Designing an antibody Fv against the ClpS adapter

How does an antibody grip a mostly helical surface where leucine, alanine and aromatic rings lie beside histidines and charged groups? It must cover the nonpolar patches while supplying partners for the polar atoms it takes away from water. The target here is the ATP-dependent Clp protease adapter protein ClpS.

Target sequence: MGLMNSATLPRADEDVDTRRAPETPWQTVVWNDPVNLMSYVTHVFRTYFGFSAQRAESLMLAVHHEGHAVVAEGAREQMELHVHAMHDYGLSATVRKAPE

Starting Fv: VH: QVQLQQSDAELVKPGASVKISCKASGYRFTSGILHWAKQKPEQGLEWIGYILDDSDNEKYNEKFKGKATLTADKSSSTAYMQLNSLTSEDSAVYFCKRLSRGHWGQGTTLTVSS VL: DIQMTQSPASLSVSVGETVTITCRASENTDSLGAWYQQKQGKSPQLLVYADDELLDGVPSRFSGSGSGTQYSLKINSLQSEDFGSYYCQHQQNLILTFGGGTRLEIK

The two are predicted to dock like this:
């Protein structure tokens, strides 16, 4: 683990042995949806992610006004699970790599 | 209206296997997450695991690894749980449950009797 | 793994009384508590989610509260239809943990 965060990128044939450096985190992004009420979106953020009322409202306002919000960041597999959860609640969501 | 309809009660012999089904209706056009739980008579609920309905992605409570196998058939909106090597300790009511809102199946009673 | 310790395990009370059921998480968690009611022979029914939000249609005599490691369900002015079992549920990273349950019996 280097101080410069110079990740040693895994080769295609070394996927099982990629524990050498931190990878760029992935994000779960929730997108605006004209069907869902703002209060419902806030409710889902509180229920699933356990956000405070204030944090959930802030993120909901970003979805509404900015068109999207990043609601989680971390390992790809976990971010994909969050996307499935958002879809189960009827929200629009995707996974992306975090920008630099 | 959302509904989860589970298969009928089963009476089986020790050592056998059984496959319990959970059919969704009313909203199965998007990805979903289905949980399974066990409840022995006069006892609490015990989480078995979940399955994502659009991939082979499952997660199990360690207690149930090797005992339970979760699968799903998207074309029929039906999830399945197979229980193997049955013993009397597997006699219980088994529930399927959606992640969102409190949608539970009606339960499937499994009786394992010699 | 997070454990949920629910108390009391059983309670015998009269119509009109107020009861409180508690769950304690083994670790400090963000607020993800839910409460279910289960009648004999039926599946659990959601009462409270996000610690303190009542599902539409649940009588206002039910209320939830909680933060950190402590979660409570309160039933004011108990009615005869309220007997049954009650369970708390915690969810984190799609792993569910249930409390041991409280059997509420009406005298």
């Amino acid at each position: 683990m280097g101080l410069m965060n110079s990740a040693t990128l895994p080769r295609a044939d070394e996927d099982v042995d990629t524990r050498r450096a931190p990878e760029t985190p992935w994000q779960t992004v929730v997108w605006n949806d004209p069907v869902n009420l703002m209060s419902y979106v806030t409710h889902v953020f509180r229920t699933y992610f356990g956000f405070s009322a204030q944090r959930a409202e802030s993120l909901m306002l970003a979805v509404h006004h900015e068109g999207h919000a990043v609601v989680a960041e971390g390992a790809r597999e976990q971010m994909e699970l969050h996307v499935h959860a958002m879809h189960d609640y009827g929200l629009s969501a995707t996974v992306r790599k975090a920008p630099e | 209206q959302v509904q989860l309809q589970q298969s009928d009660a089963e009476l089986v012999k020790p050592g056998a296997s059984v496959k319990i089904s959970c059919k969704a209706s009313g909203y199965r056009f998007t990805s979903g997450i289905l949980h399974w739980a066990k409840q022995k008579p006069e006892q609490g609920l015990e989480w078995i695991g979940y399955i994502l309905d659009d991939s082979d992605n499952e997660k199990y409570n360690e207690k149930f690894k090797g005992k339970a196998t979760l699968t799903a058939d998207k074309s029929s909106s039906t999830a399945y749980m197979q229980l193997n090597s049955l013993t009397s300790e597997d006699s219980a009511v088994y529930f399927c449950k959606r992640l969102s809102r409190g949608h539970w199946g009606q339960g499937t009673t499994l009786t394992v009797s010699s | 793994d997070i454990q949920m310790t629910q108390s009391p395990a059983s309670l015998s009370v009269s119509v009109g009384e107020t009861v409180t059921i508690t769950c304690r998480a083994s670790e400090n968690t963000d607020s993800l508590g839910a409460w279910y009611q289960q009648k004999q022979g039926k599946s659990p029914q959601l009462l409270v989610y996000a610690d303190d939000e009542l599902l539409d249609g649940v009588p206002s005599r039910f209320s939830g509260s909680g933060s950190g490691t402590q979660y409570s369900l309160k039933i004011n002015s108990l009615q005869s239809e309220d007997f049954g079992s009650y369970y708390c549920q915690h969810q984190q990273n799609l792993i569910l943990t249930f409390g041991g349950g409280t059997r509420l019996e009406i005298k």

All structures and outcomes below are predictions from a structural model, plausible but untested by experiment. Numbering runs sequentially along each chain, not by an antibody scheme. Binder residues are marked heavy or light, and unmarked residues belong to the target. Each mutant is compared with the baseline, the best design up to that point.

1. What is the predicted verdict on heavy p.Leu52Tyr + p.Asn57Ser, given that heavy Leu52 rests against target Leu81 and His84 while heavy Asn57 only grazes Leu81? Unfavorable: weaker binding is expected. The model cannot place this mutant reliably. Tyrosine may be too bulky for the leucine's niche, though either mutation could be responsible.

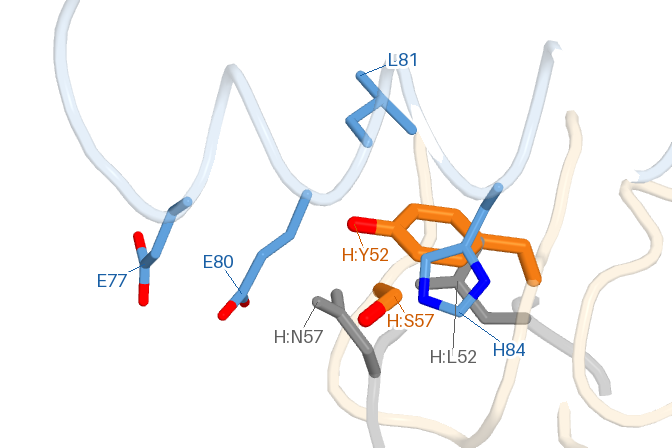
Heavy p.Leu52Tyr + p.Asn57Ser near target Leu81 and His84, with old side chains gray, new ones orange and target residues blue. These views use one predicted model apiece and draw its polar contacts as dashes; some don't hold up in repeat predictions, and the text doesn't count them.

2. Heavy Arg101 brushes Tyr89, and light Leu32 lies against Gly50. How does predicted affinity change with heavy p.Arg101Glu + light p.Leu32Val? It rises, and this mutant becomes the baseline. Heavy Glu101 still only brushes Tyr89, while light Val32 settles against Thr47. Light Glu53 gains contact with His43, and heavy Asp54 loses its hydrogen bond to His84. The shorter nonpolar side chain may fit more snugly, but the charge reversal could matter too.

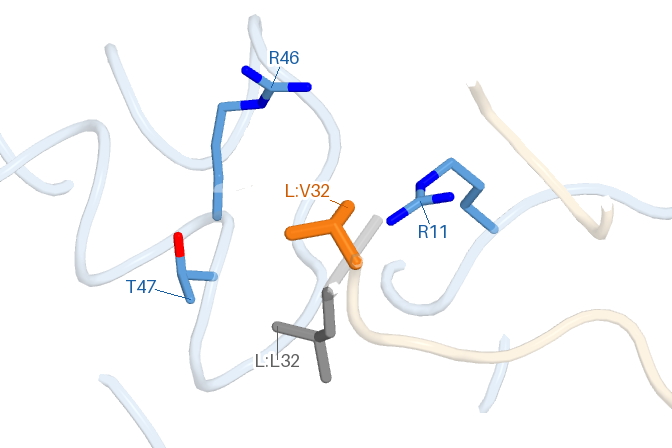
Light p.Leu32Val near target Arg46 and Thr47, with the old binder overlaid on the new pose.

3. In what direction, if any, would light p.Ser31Tyr + p.Asn93Lys move modelled binding, when the serine skims Thr47 and Gly50 and the asparagine skims Gln78 and His82? Downward. Light Tyr31 covers Gly50, but light Lys93 finds no lasting partner. Light Glu53 leaves His43 and light Gln91 leaves Tyr48, losses that probably outweigh the ring's new contact.

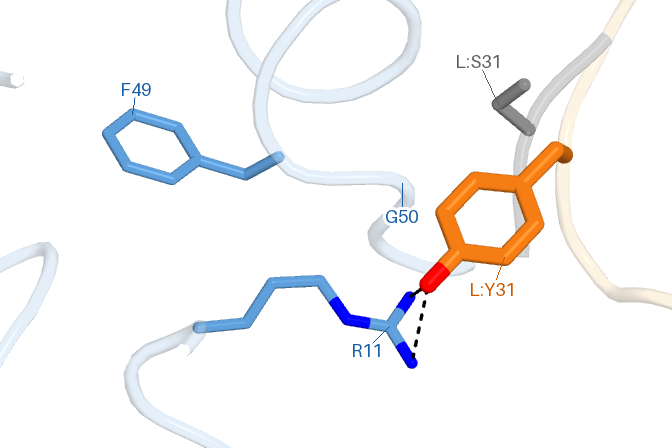
Light p.Ser31Tyr near target Phe49 and Gly50, with the old binder overlaid on the new pose.

4. Heavy Ser31 sits against His87, and light Val32 against Thr47. What is the computed verdict on heavy p.Ser31Arg + light p.Val32Asp? Strongly unfavorable, with much weaker binding predicted. No trustworthy pose emerges. Both positions acquire a charge: arginine may crowd His87, and aspartate may be costly to shield from water where valine fitted.

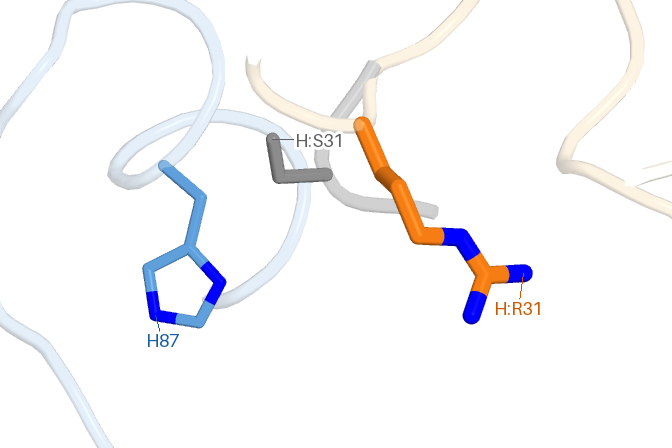
Heavy p.Ser31Arg beside target His87, overlaid on the baseline pose.

5. What happens to predicted affinity with heavy p.Arg98Gly + p.Leu99Arg? In this CDR-H3 pair, the original arginine forms a salt bridge with Asp88 and hydrogen-bonds to its backbone, while the leucine nestles among Ala85, Asp88 and Tyr89. Predicted affinity falls sharply, and the pose becomes uncertain. Moving the positive charge one position along probably fails to replace the salt bridge, and it also sacrifices a nonpolar side chain.

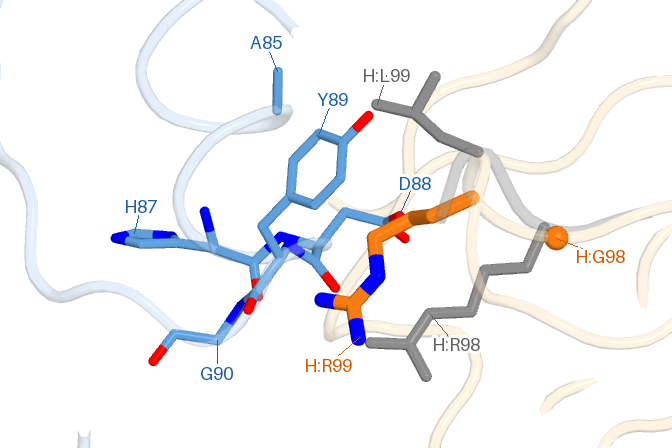
Heavy p.Arg98Gly + p.Leu99Arg near target Ala85, Asp88 and Tyr89, overlaid on the baseline pose.

6. Light Gln91 leans on Tyr48, and light Asn93 lies just within reach of Gln78 and His82. Which way, if at all, would light p.Gln91Val + p.Asn93Gln move computed binding? Down. Neither new residue holds a contact. Light Ala50 meets Arg46, and light Asp52 and Glu53 form salt bridges to it, but light Glu53 leaves His43 and heavy Ser100 loses its hydrogen bond to the Asp88 backbone. Valine may simply be too short to reach Tyr48.

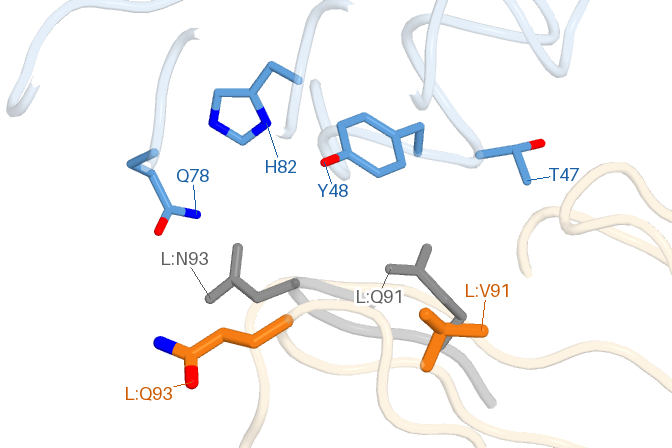
Light p.Gln91Val + p.Asn93Gln near target Tyr48, Gln78 and His82.

7. How does the model judge heavy p.Tyr50Leu, which replaces a ring lying against Leu81? Unfavorably: it predicts weaker binding. Heavy Leu50 makes no stable contact, and light Glu53 slips from His43. This lone mutation suggests that being nonpolar is not enough here, and that covering Leu81 takes the reach of a ring.

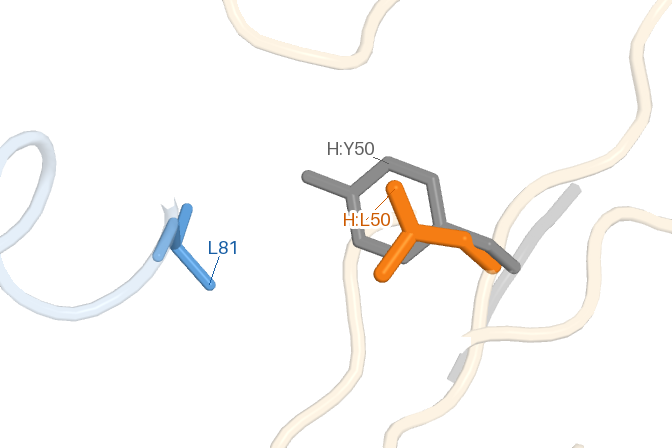
Heavy p.Tyr50Leu beside target Leu81.

8. Heavy Ser31 contacts His87, and heavy Arg98 holds Asp88 by both side chain and backbone. How does predicted affinity respond to heavy p.Ser31Gly + p.Arg98Asn? It drops steeply, leaving no dependable pose. Asparagine can hydrogen-bond but lacks arginine's length and charge. Together with mutant 5, this points to the salt bridge, although neither mutant isolates it.

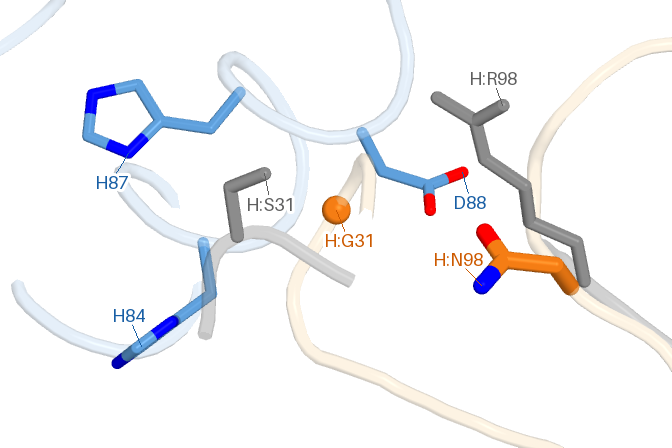
Heavy p.Ser31Gly + p.Arg98Asn near target His87 and Asp88, overlaid on the baseline pose.

9. Where would heavy p.Ile33Leu + p.Ser100Thr take modelled binding? The isoleucine fits against His84 and Ala85, and its backbone hydrogen-bonds to Asp88. The serine touches Tyr89 and is knitted to Asp88 by side-chain and backbone hydrogen bonds. Modelled binding goes far downward, and the complex cannot be placed with confidence. Both mutations look conservative, but a shifted branch or an added methyl group may be too much in such close quarters.

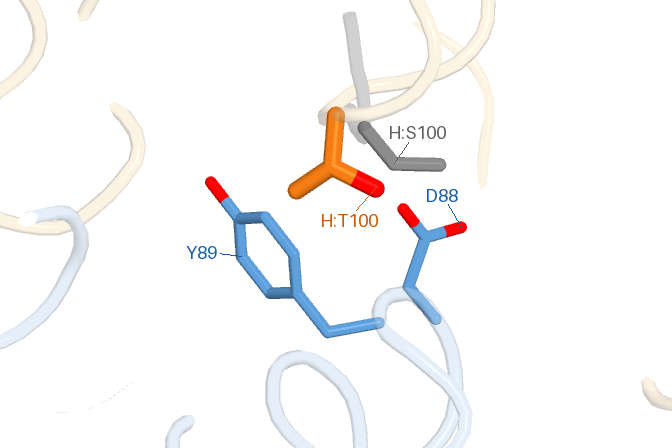
Heavy p.Ser100Thr near target Asp88 and Tyr89, overlaid on the baseline pose.

10. What is the predicted verdict on light p.Ser31Asp, at a serine that only skims Thr47 and Gly50? Indifferent: no real change is expected, and the baseline stays. Light Asp31 has no persistent partner, though light Glu53 gains a salt bridge to Arg46. This position probably lies at the rim, where water can accommodate a charge.

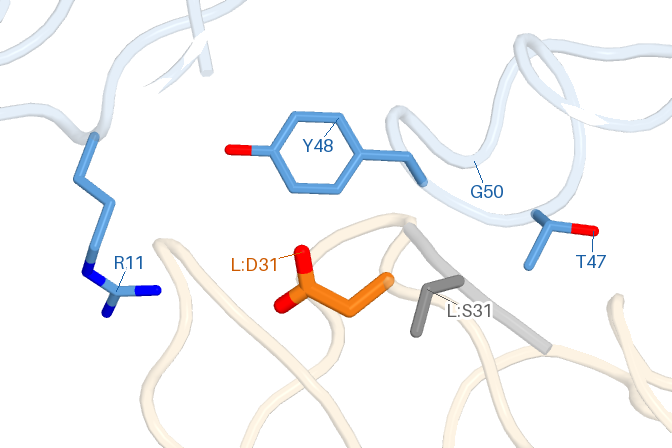
Light p.Ser31Asp near target Thr47, Tyr48 and Gly50.

11. Heavy Gly32 grazes Asp88, and light Ser31 still skims Thr47 and Gly50. What does heavy p.Gly32Ser + light p.Ser31Gly do to predicted affinity? It rises, giving a new baseline. Heavy Ser32 remains marginal to Asp88 and light Gly31 holds no contact, but the pose shifts. Heavy Ile33 now presses on Asp88, and light Val32 on Phe49 and Gly50. Heavy Ser100 loses its bond to the Asp88 backbone, and light Glu53 leaves His43. The benefit probably comes from reseating these loops.

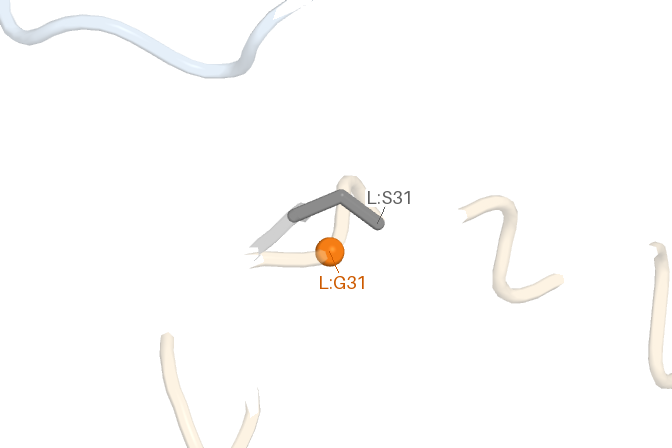
Light p.Ser31Gly, with the old binder overlaid on the new pose and no target residue close enough to draw.

12. In what direction, if any, would heavy p.Asn57Thr move computed binding, now that the asparagine has no regular contact with the target? Upward, by a large margin, and the mutation is carried forward. Heavy Thr57 has no regular contact either, yet heavy Arg98 and Ser100 close in on Asp88, and the serine regains its bond to that residue's backbone. Local contacts do not explain this; threonine may act indirectly by steadying CDR-H2.

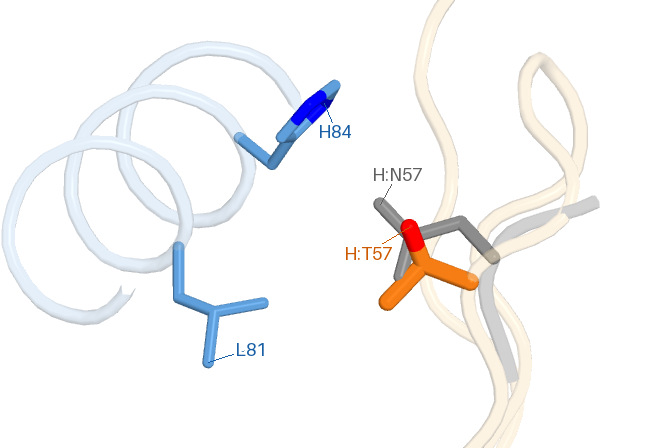
Heavy p.Asn57Thr with target Leu81 and His84.

13. Heavy Ser31 adjoins His87, while heavy Ile33 rests on His84 and Ala85 and offers a backbone hydrogen bond to Asp88. What is the model's verdict on heavy p.Ser31Pro + p.Ile33Met? Strongly unfavorable: predicted binding is much weaker. Heavy Pro31 merely grazes Asp88, and heavy Met33 touches His84, Ala85 and Asp88 without that backbone bond. Heavy Ser32 picks up His87 and the His84 backbone, and the heavy Leu99 backbone bonds to Asp88. However, heavy Arg98 and Leu99 fit less closely around Asp88, and heavy Ser100 loses a hydrogen bond to its side chain. The new contacts apparently cannot repay this disruption.

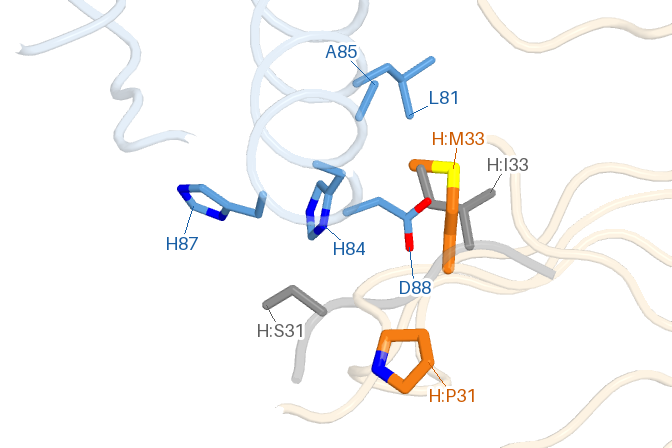
Heavy p.Ser31Pro + p.Ile33Met near target His84, Ala85, His87 and Asp88.

14. How does predicted affinity change with heavy p.Tyr50Trp + p.Gly102Lys, where the tyrosine covers Leu81 and the glycine has no lasting contact? It rises, and both mutations join the baseline. Heavy Trp50 keeps Leu81 covered, though light Leu94 loses touch with that residue, and heavy Lys102 brushes His43. A benefit from the broader ring would agree with mutant 7, but the lysine may also contribute.

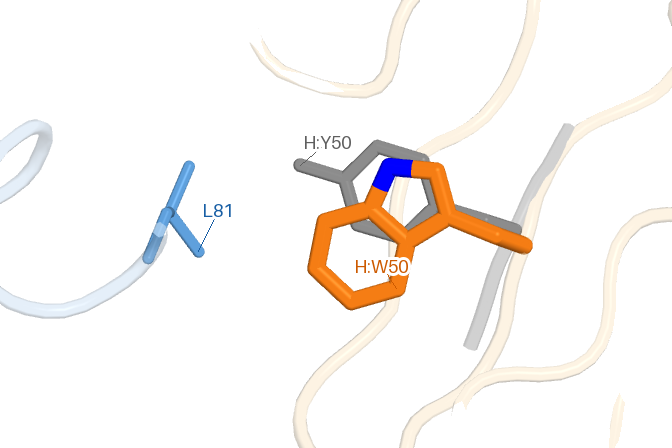
Heavy p.Tyr50Trp beside target Leu81.

15. Heavy Ser100 hydrogen-bonds to Asp88 and touches Tyr89, and light Asn93 now rests on Gln78. Which way, if at all, would heavy p.Ser100Asp + light p.Asn93Pro move modelled binding? Far downward, with no reliable pose. Aspartate trades a hydrogen-bond donor for a negative charge that probably repels Asp88. Proline may also distort CDR-L3.

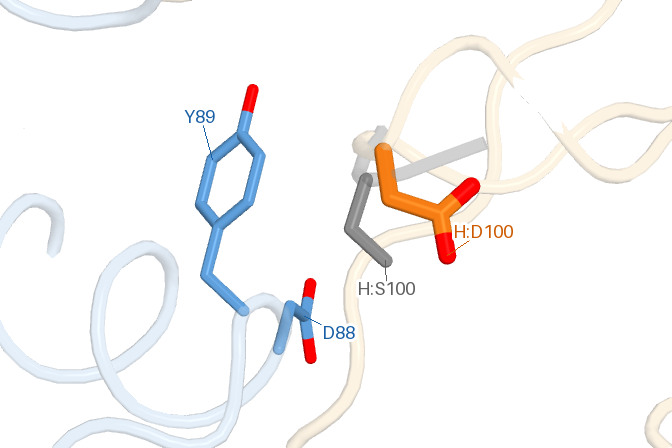
Heavy p.Ser100Asp near target Asp88 and Tyr89.

16. What is the predicted verdict on heavy p.Leu52Gly + p.Ser100Thr, with the leucine lying against His84 and the serine engaging Asp88 and Tyr89? Strongly unfavorable: much weaker binding is expected. The model finds no convincing arrangement. Glycine removes the side chain that covers His84, and threonine may crowd Asp88, as suspected in mutant 9.

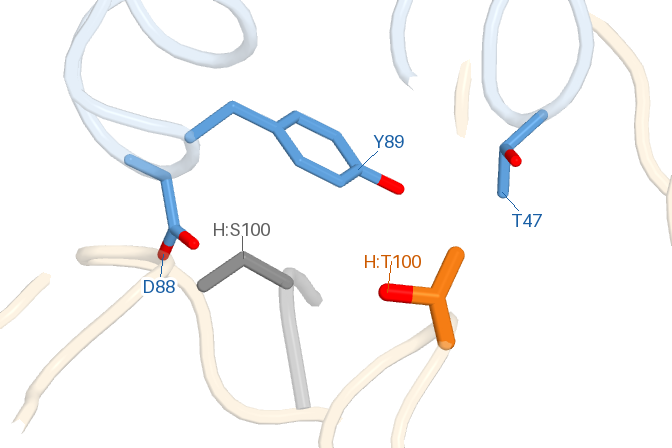
Heavy p.Ser100Thr near target Thr47, Asp88 and Tyr89, overlaid on the baseline pose.

The best design overall is mutant 14, which has a confidently modelled interface and far stronger predicted binding than the start. It carries heavy p.Gly32Ser + p.Tyr50Trp + p.Asn57Thr + p.Arg101Glu + p.Gly102Lys and light p.Ser31Gly + p.Leu32Val.

Final Fv: VH: QVQLQQSDAELVKPGASVKISCKASGYRFTSSILHWAKQKPEQGLEWIGWILDDSDTEKYNEKFKGKATLTADKSSSTAYMQLNSLTSEDSAVYFCKRLSEKHWGQGTTLTVSS VL: DIQMTQSPASLSVSVGETVTITCRASENTDGVGAWYQQKQGKSPQLLVYADDELLDGVPSRFSGSGSGTQYSLKINSLQSEDFGSYYCQHQQNLILTFGGGTRLEIK

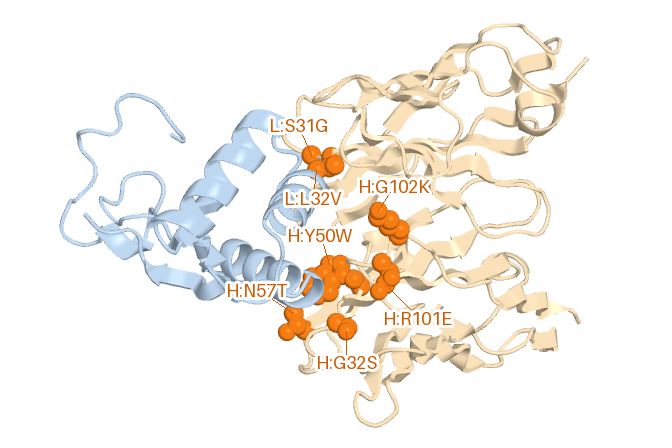
The final complex, with the target pale blue, the binder pale orange and side chains that differ from the start as orange spheres.

What does this target want from a binder? The predictions favor a close fit around Asp88: a long positive side chain at heavy Arg98, a small hydroxyl donor at heavy Ser100, and branched nonpolar support from heavy Ile33 and Leu99. They also favor an aromatic ring at heavy position 50 over Leu81, leucine at heavy 52 against His84, and threonine at heavy 57 despite its lack of contact.

Across the site, the favored design sets a compact light Val32 against Phe49 and Gly50, light Gln91 and Leu94 against Tyr48, light Asn93 against Gln78, and light Tyr49 against His43. Acidic light Asp52 and Glu53 pair with Arg46.

The predictions argue against losing the ring over Leu81, placing negative charge at heavy 100 or light 32, and making even conservative swaps among the residues that clasp Asp88. Only the first of these cautions rests on a single mutation; the others are inferred from pairs.